Client: The target is a sterol-binding domain protein: MSDLAAITQKITAAVGENSGLGKIVKLDFGDDGKILINAANVPNVVSNEDGPADTTVVVSIDNLKALAQGQLDPMMAFMQGKLKIIGDMGIAQKLVPLLKG

The starting nanobody, numbered sequentially along its chain, is: EVQLLESGGGLVQPGGSLRLSCAASGFTVIDYDMSWVRQAPGKGPEWVSGIFLFLGGIYYARSVKGRFTISRDNSKNTLYLQMNSLRAEDTAVYYCARLQIEKSNGQWRVSIEYRGQGTLVTVSS

Predicted complex (target, then binder):
């Protein structure tokens, strides 16, 4: 239905019960909303509520779709400022495979 | 003293190939994040390709993906850019850069720590 709802469903499926992230990760889409992946415990919990996170990735929904489709390289997005990383950089590295689906 | 010396540029016809080299001194290339950056006349700098240790792997700008290949040779302490299927739009000065990933105001950013003087690539009939 909404882009946020659609991408949240895909992220939830990719995360499963245990994504392996081990920490709390937030995807911040600005005015379009947020996805909070609480992987500090198993089962992992995905929601659209805001909250504290060990790593926040700021990215537009359109750019996230481009990353998932292989149309935008994650490192290039980072260097171009299309993907911003706040907090733990190592967790961001683990997130990339999950986003590619 | 850190130095980067680019070479291998020149005049080439569309569809042709060139291999750029970046000889490094004062540091070991495989221990650092490295990139090729280009700047066309009258335009701003553009990231072309790079090798990142921390986030793992090799990246390419969409405009060069499939045509350019970045590589390195530890025994020669040299970074390379193999450029195939060259187009007029690839005309630029190509710079080798050592990158720094640093945290500023809580956000991770990439900056150019060192770069060379560049080597000119002209793609024209």
């Amino acid at each position: 239905m909404s882009d946020l709802a659609a991408i949240t469903q895909k992220i939830t499926a990719a995360v499963g019960e245990n994504s392996g992230l081990g920490k709390i990760v937030k995807l911040d889409f600005g005015d379009d909303g947020k996805i909070l992946i609480n992987a500090a415990n198993v089962p992992n919990v995905v929601s659209n509520e805001d909250g504290p996170a060990d790593t926040t990735v700021v990215v537009s929904i359109d750019n996230l779709k481009a990353l998932a489709q292989g149309q935008l390289d994650p490192m290039m997005a980072f260097m171009q400022g299309k993907l911003k990383i706040i907090g733990d950089m190592g967790i961001a590295q683990k997130l990339v495979p999950l986003l590619k689906g | 003293e850190v130095q980067l010396l680019e070479s291998g540029g020149g005049l080439v016809q569309p569809g042709g190939s060139l291999r750029l080299s970046c000889a490094a001194s004062g540091f070991t290339v495989i221990d650092y994040d490295m990139s090729w950056v280009r700047q066309a006349p009258g335009k701003g700098p553009e990231w072309v390709s790079g090798i990142f240790l921390f986030l793992g792997g090799i990246y390419y700008a969409r405009s060069v993906k499939g045509r350019f290949t970045i590589s390195r040779d530890n025994s020669k302490n040299t970074l390379y850019l193999q450029m195939n299927s060259l187009r007029a739009e690839d005309t630029a000065v190509y710079y080798c850069a050592r990158l720094q990933i640093e945290k500023s105001n809580g956000q991770w950013r990439v900056s150019i720590e060192y770069r060379g003087q560049g080597t000119l690539v002209t793609v024209s009939s």

Consultant: Every structure and every effect on binding described here comes from computation, not from measurement.

Client: What does Gln107 to Glu do in the binder's CDR3?

Consultant: Gln107 rests against the target's Lys84. The mutation is predicted to be helpful and enters the parent sequence, the best design so far, on which each new mutant is built. Glu107 keeps that contact, and binder Lys103 now meets target Gly87. A negative charge probably suits the neighboring lysine.

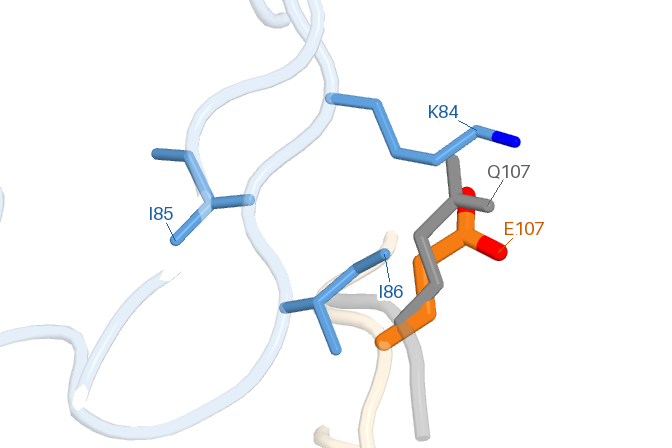
Gln107 to Glu beside target Lys84, Ile85 and Ile86, with the old side chain gray, the new one orange and target residues blue. Throughout, dashed lines are the polar contacts of just the one model drawn; the text goes by what most predictions agree on, which may be fewer bonds.

Client: And next door, Gly106 to Ile?

Consultant: Gly106 shares a backbone hydrogen bond with target Gly87. The calculation disfavors this mutant, so glycine stays. Isoleucine touches target Ile86 and binder Phe54 meets target Met89, but the hydrogen bond and the Lys103 contact disappear. The loop may need glycine's small size or flexibility here.

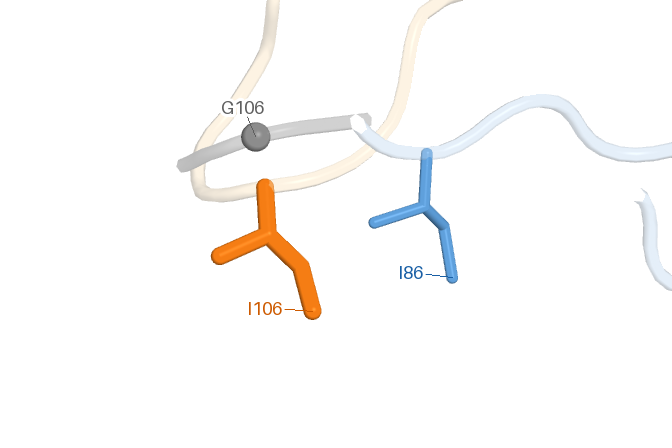
Gly106 to Ile, shown with target Ile86.

Client: What about Phe52 to Ser in CDR2?

Consultant: Phe52 lies against target Met75 and Met79. Serine is expected to help greatly and joins the parent sequence. It touches only Met75, but binder Phe54 gains contacts with target Met75, Phe78 and Met89. Removing a bulky ring probably lets the nearby one settle onto this hydrophobic surface.

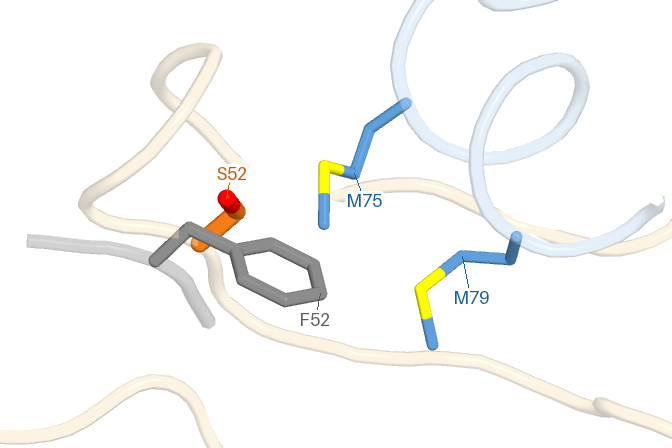
Phe52 to Ser, with target Met75 and Met79.

Client: How does Tyr32 to Ser fare in CDR1?

Consultant: Tyr32 has no consistent contact with the target. Replacing it is predicted to be very damaging, so it is retained. Serine makes no lasting contact either, leaving the result unexplained by the interface. The ring might support the binder's own loops.

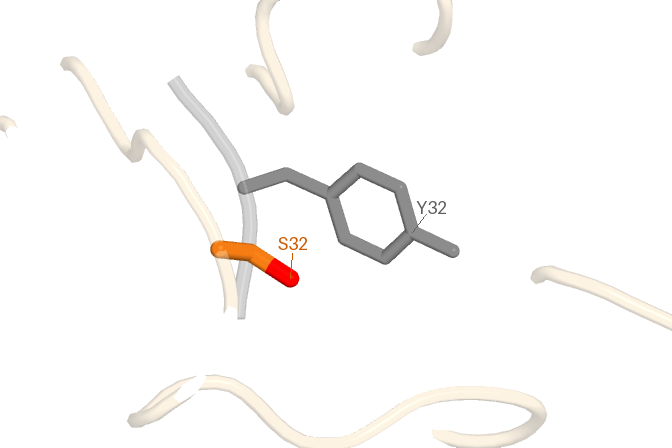
Tyr32 to Ser, with no target residue close enough to draw.

Client: Back in CDR3, what happens with Trp108 to Asp?

Consultant: Trp108 nestles against target Phe78, Ile85 and Met89, pairs its backbone with that of Ile85, and hydrogen-bonds to the backbone of Gly87. The mutant is strongly disfavored by the calculation and is dropped. No reliable bound arrangement emerges, so its contacts cannot be described. A short, charged side chain is presumably a poor match for this nonpolar patch.

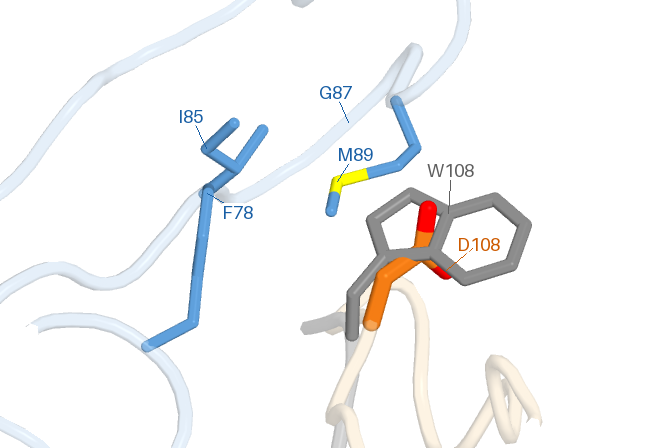
Trp108 to Asp, with target Phe78, Ile85, Gly87 and Met89.

Client: And Phe54 to Ser in CDR2?

Consultant: In the parent sequence, Phe54 touches target Met75, Phe78, Ile85 and Met89, while its backbone hydrogen-bonds to Gln93. This mutation is expected to hurt and is not kept. The backbone bond survives, but the ring's packing is gone, and binder Val110 loses target Phe78. Serine is probably too small and polar for these surroundings.

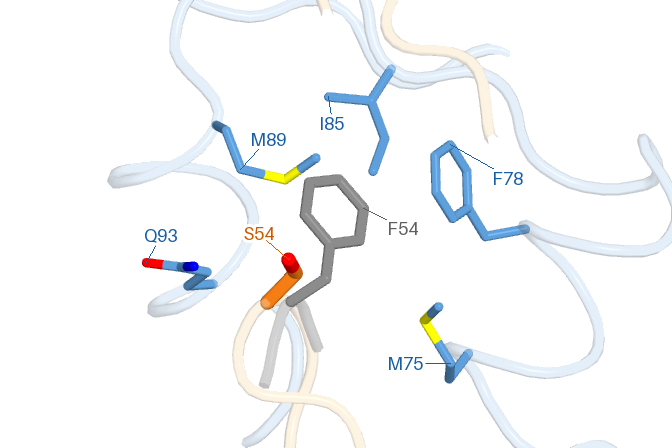
Phe54 to Ser among target Met75, Phe78, Ile85, Met89 and Gln93.

Client: What does Tyr59 to Asn do in the same CDR?

Consultant: Tyr59 spreads across target Asp73, Met75, Met76 and Met79. Asparagine is predicted to be very harmful, and the parent sequence stands. The new residue holds no stable contact. Binder Val110 gains target Met75, but Ser52 loses it, and framework Trp47 loses both its packing and its hydrogen bond with target Met79. The broad ring likely covers the methionines and keeps its neighbors seated.

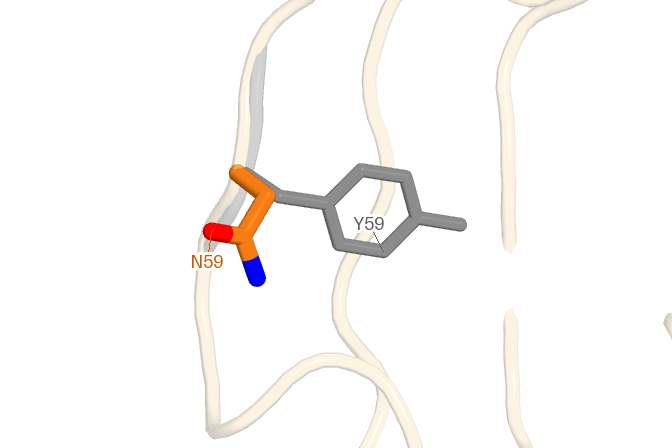
Tyr59 to Asn, with the old binder overlaid on the new pose and no target residue near enough to draw.

Client: How about Trp108 to Ser?

Consultant: This replaces the ring lying against target Phe78, Ile85 and Met89. The calculation heavily disfavors it, so tryptophan remains. Of that residue's contacts, serine keeps only the backbone pairing with Ile85. Binder Lys103 gains a hydrogen bond to target Gly87, but binder Phe54 leaves Phe78, and target Met79 loses its bond to Trp47 and its contact with binder Leu99. Backbone pairing apparently cannot make up for the missing hydrophobic bulk.

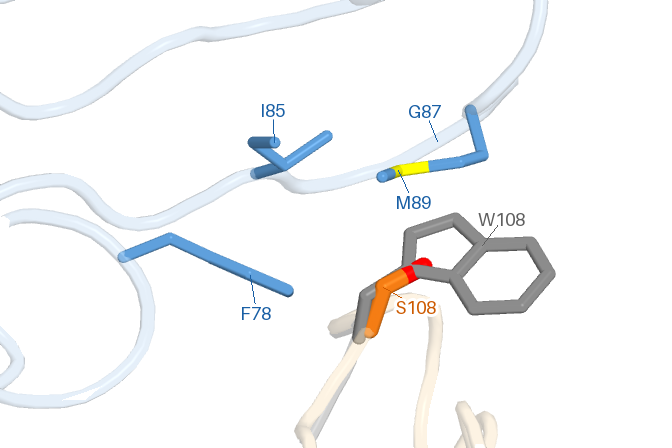
Trp108 to Ser, with target Phe78, Ile85, Gly87 and Met89.

Client: And Trp108 to Arg?

Consultant: Tryptophan again starts on that hydrophobic patch, with hydrogen bonds to target Ile85 and Gly87. Arginine is expected to hurt badly and is set aside. It reproduces all of those contacts, although binder Trp47 loses its bond to target Met79, Leu99 leaves that methionine, and binder Ile101 leaves target Phe78. Reaching the same residues is seemingly not enough, perhaps because burying a charge among them is costly.

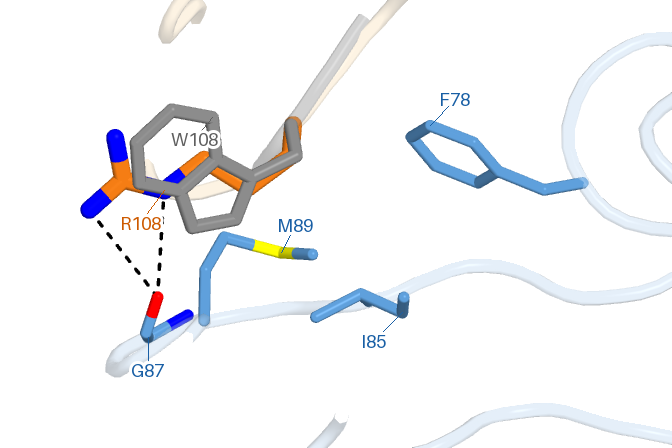
Trp108 to Arg, with target Phe78, Ile85, Gly87 and Met89.

Client: What is the prediction for Gly106 to His?

Consultant: Glycine's contact here is its backbone bond with target Gly87. Histidine is predicted to be severely damaging and is not adopted. The bond persists, so the contacts do not explain the outcome. As with isoleucine, a side chain may strain a turn that glycine adopts easily.

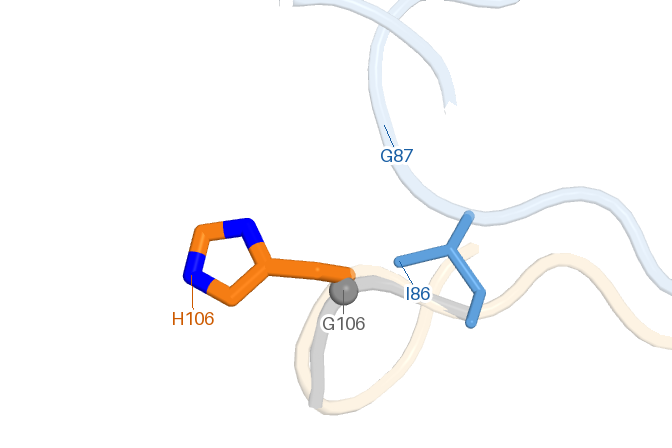
Gly106 to His beside target Ile86 and Gly87.

Client: What about Val110 to Leu, further along CDR3?

Consultant: Val110 sits against target Phe78 and Met79. The swap is predicted to be harmless but brings no clear gain, so valine stays. Leucine touches the same residues, while binder Leu99 loses Met79. Either aliphatic side chain seems to serve.

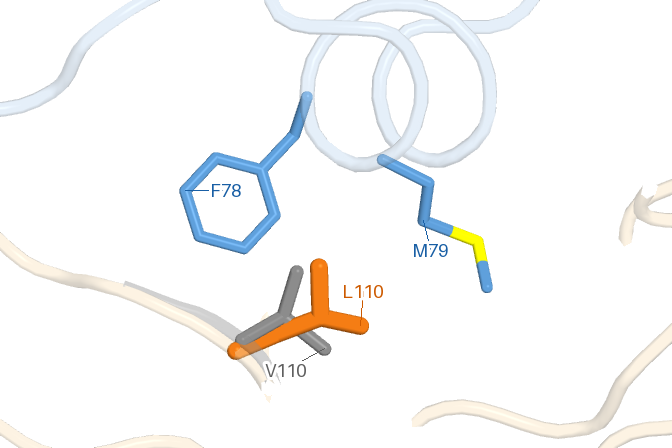
Val110 to Leu, with target Phe78 and Met79.

Client: How does Phe54 to Met compare with the parent sequence?

Consultant: The phenylalanine contacts target Met75, Phe78, Ile85 and Met89, plus Gln93 through its backbone. Methionine is predicted to be tolerated, with about the same result, and the parent sequence is unchanged. It only grazes Gln93, and binder Ser52, Leu99 and Val110 lose target Met75, Met79 and Phe78, respectively. The contacts do not account for this tolerance, though methionine preserves a hydrophobic bulk that serine lacks.

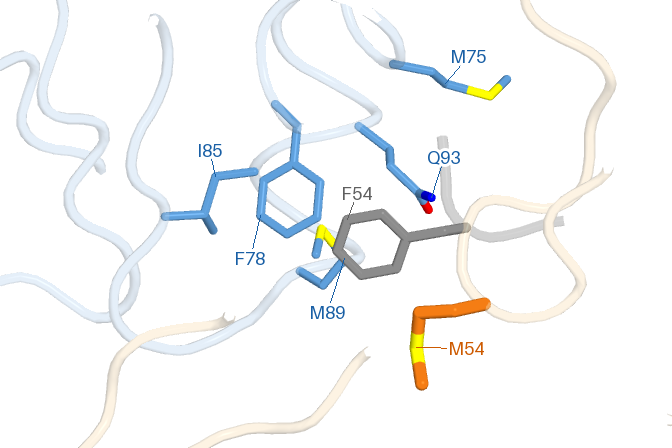
Phe54 to Met among target Met75, Phe78, Ile85, Met89 and Gln93.

Client: And Ser52 to Gly?

Consultant: Ser52 touches target Met75. Glycine is strongly disfavored by the calculation, so serine is kept. That contact vanishes, along with binder Trp47's bond to target Met79 and binder Ile101's contact with target Phe78. The position seems to want a small side chain, since phenylalanine may crowd it while glycine may leave a gap or loosen the loop.

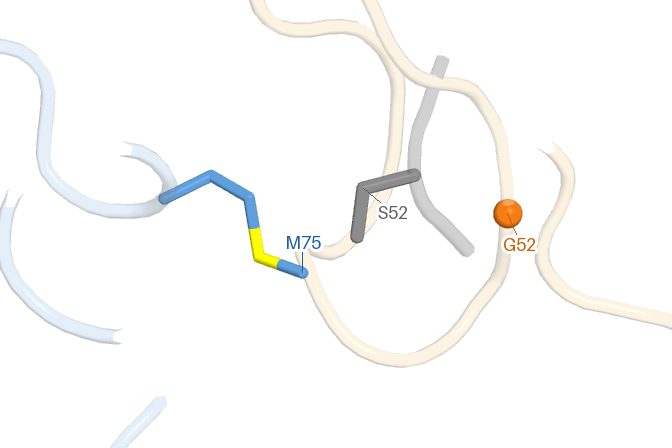
Ser52 to Gly, shown with target Met75.

Client: What happens with Tyr59 to Thr?

Consultant: The tyrosine covers target Asp73, Met75, Met76 and Met79. This mutation is expected to hurt a great deal and is discarded. Threonine finds no lasting contact, and the binder shifts. Its Trp47 trades target Met79 for Met75, Ser52 loses Met75, and its Arg62 approaches the like-charged target Lys100. As with asparagine, a short polar residue probably cannot replace the ring as an anchor.

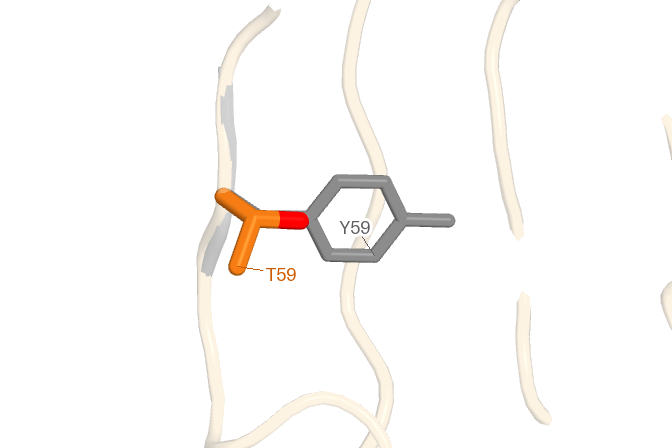
Tyr59 to Thr, with the old binder overlaid on the new pose and no target residue near enough to draw.

Client: What does Gly56 to Pro do in CDR2?

Consultant: Gly56 makes no regular contact with the target. Proline is predicted to be advantageous and becomes part of the parent sequence. It merely brushes target Gln93, but the binder's framework gains contacts. The Tyr60 backbone hydrogen-bonds to target Asp73, while Lys65 forms a salt bridge with Asp73 and a hydrogen bond to the backbone of target Gly70. Proline may stiffen the loop in a shape that brings these groups together.

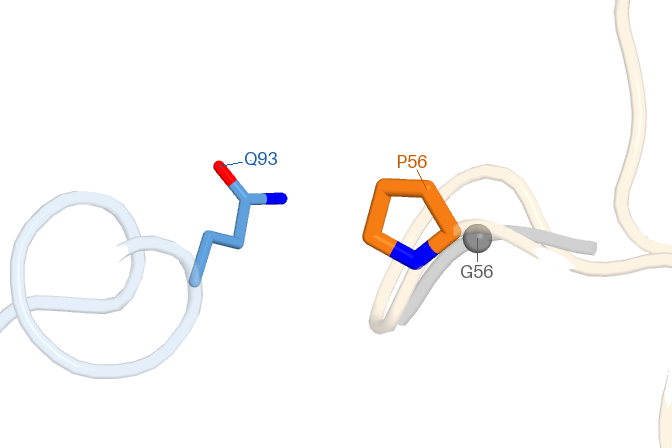
Gly56 to Pro, shown with target Gln93.

Client: With that proline present, what about Phe54 to Met?

Consultant: Phe54 still lies against target Met75, Phe78, Ile85 and Met89 and bonds to Gln93. The calculation neither favors nor disfavors the mutant, so phenylalanine stays. Methionine retains Met89 and the backbone bond, and binder Leu55 gains Gln93. A flexible hydrophobic side chain appears to be an adequate substitute.

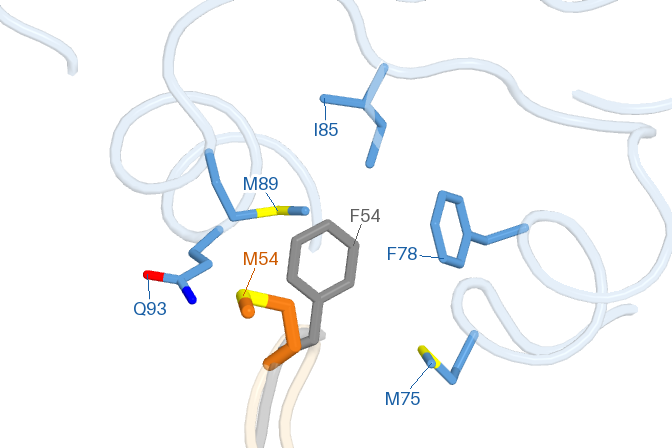
Phe54 to Met in the Pro56 background, with target Met75, Phe78, Ile85, Met89 and Gln93.

Client: Which design ranks highest overall?

Consultant: The one combining Gln107 to Glu, Phe52 to Ser and Gly56 to Pro is strongly favored over the start, with a confidently predicted interface. Its sequence is: EVQLLESGGGLVQPGGSLRLSCAASGFTVIDYDMSWVRQAPGKGPEWVSGISLFLPGIYYARSVKGRFTISRDNSKNTLYLQMNSLRAEDTAVYYCARLQIEKSNGEWRVSIEYRGQGTLVTVSS

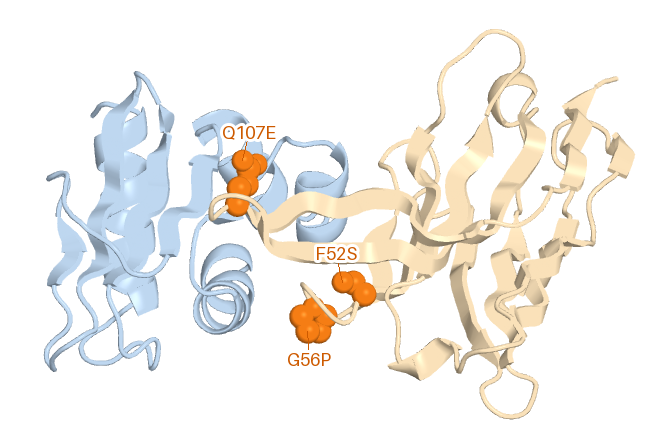
The whole final complex, with the target pale blue, the binder pale orange and side chains that differ from the start as orange spheres.

Client: So what does this target want from a binder?

Consultant: The predictions favor hydrophobic cover over the target's helical Met75, Met76, Phe78, Met79 and Met89, together with backbone hydrogen bonds to its strand residue Ile85 and loop residue Gly87. On the binder, aromatic Trp108 and Tyr59 carry the interface, supported by Trp47 and Leu55. Position 54 accepts phenylalanine or methionine, and position 110 valine or leucine. Around them, the calculation prefers a small serine at 52, proline at 56, glycine at 106 and a negatively charged glutamate at 107.

It disfavors small polar residues at 54, 59 and 108, either charge at 108, bulky residues at 106, and both phenylalanine and glycine at 52. It also favors keeping Tyr32, even though that residue has no consistent contact with the target.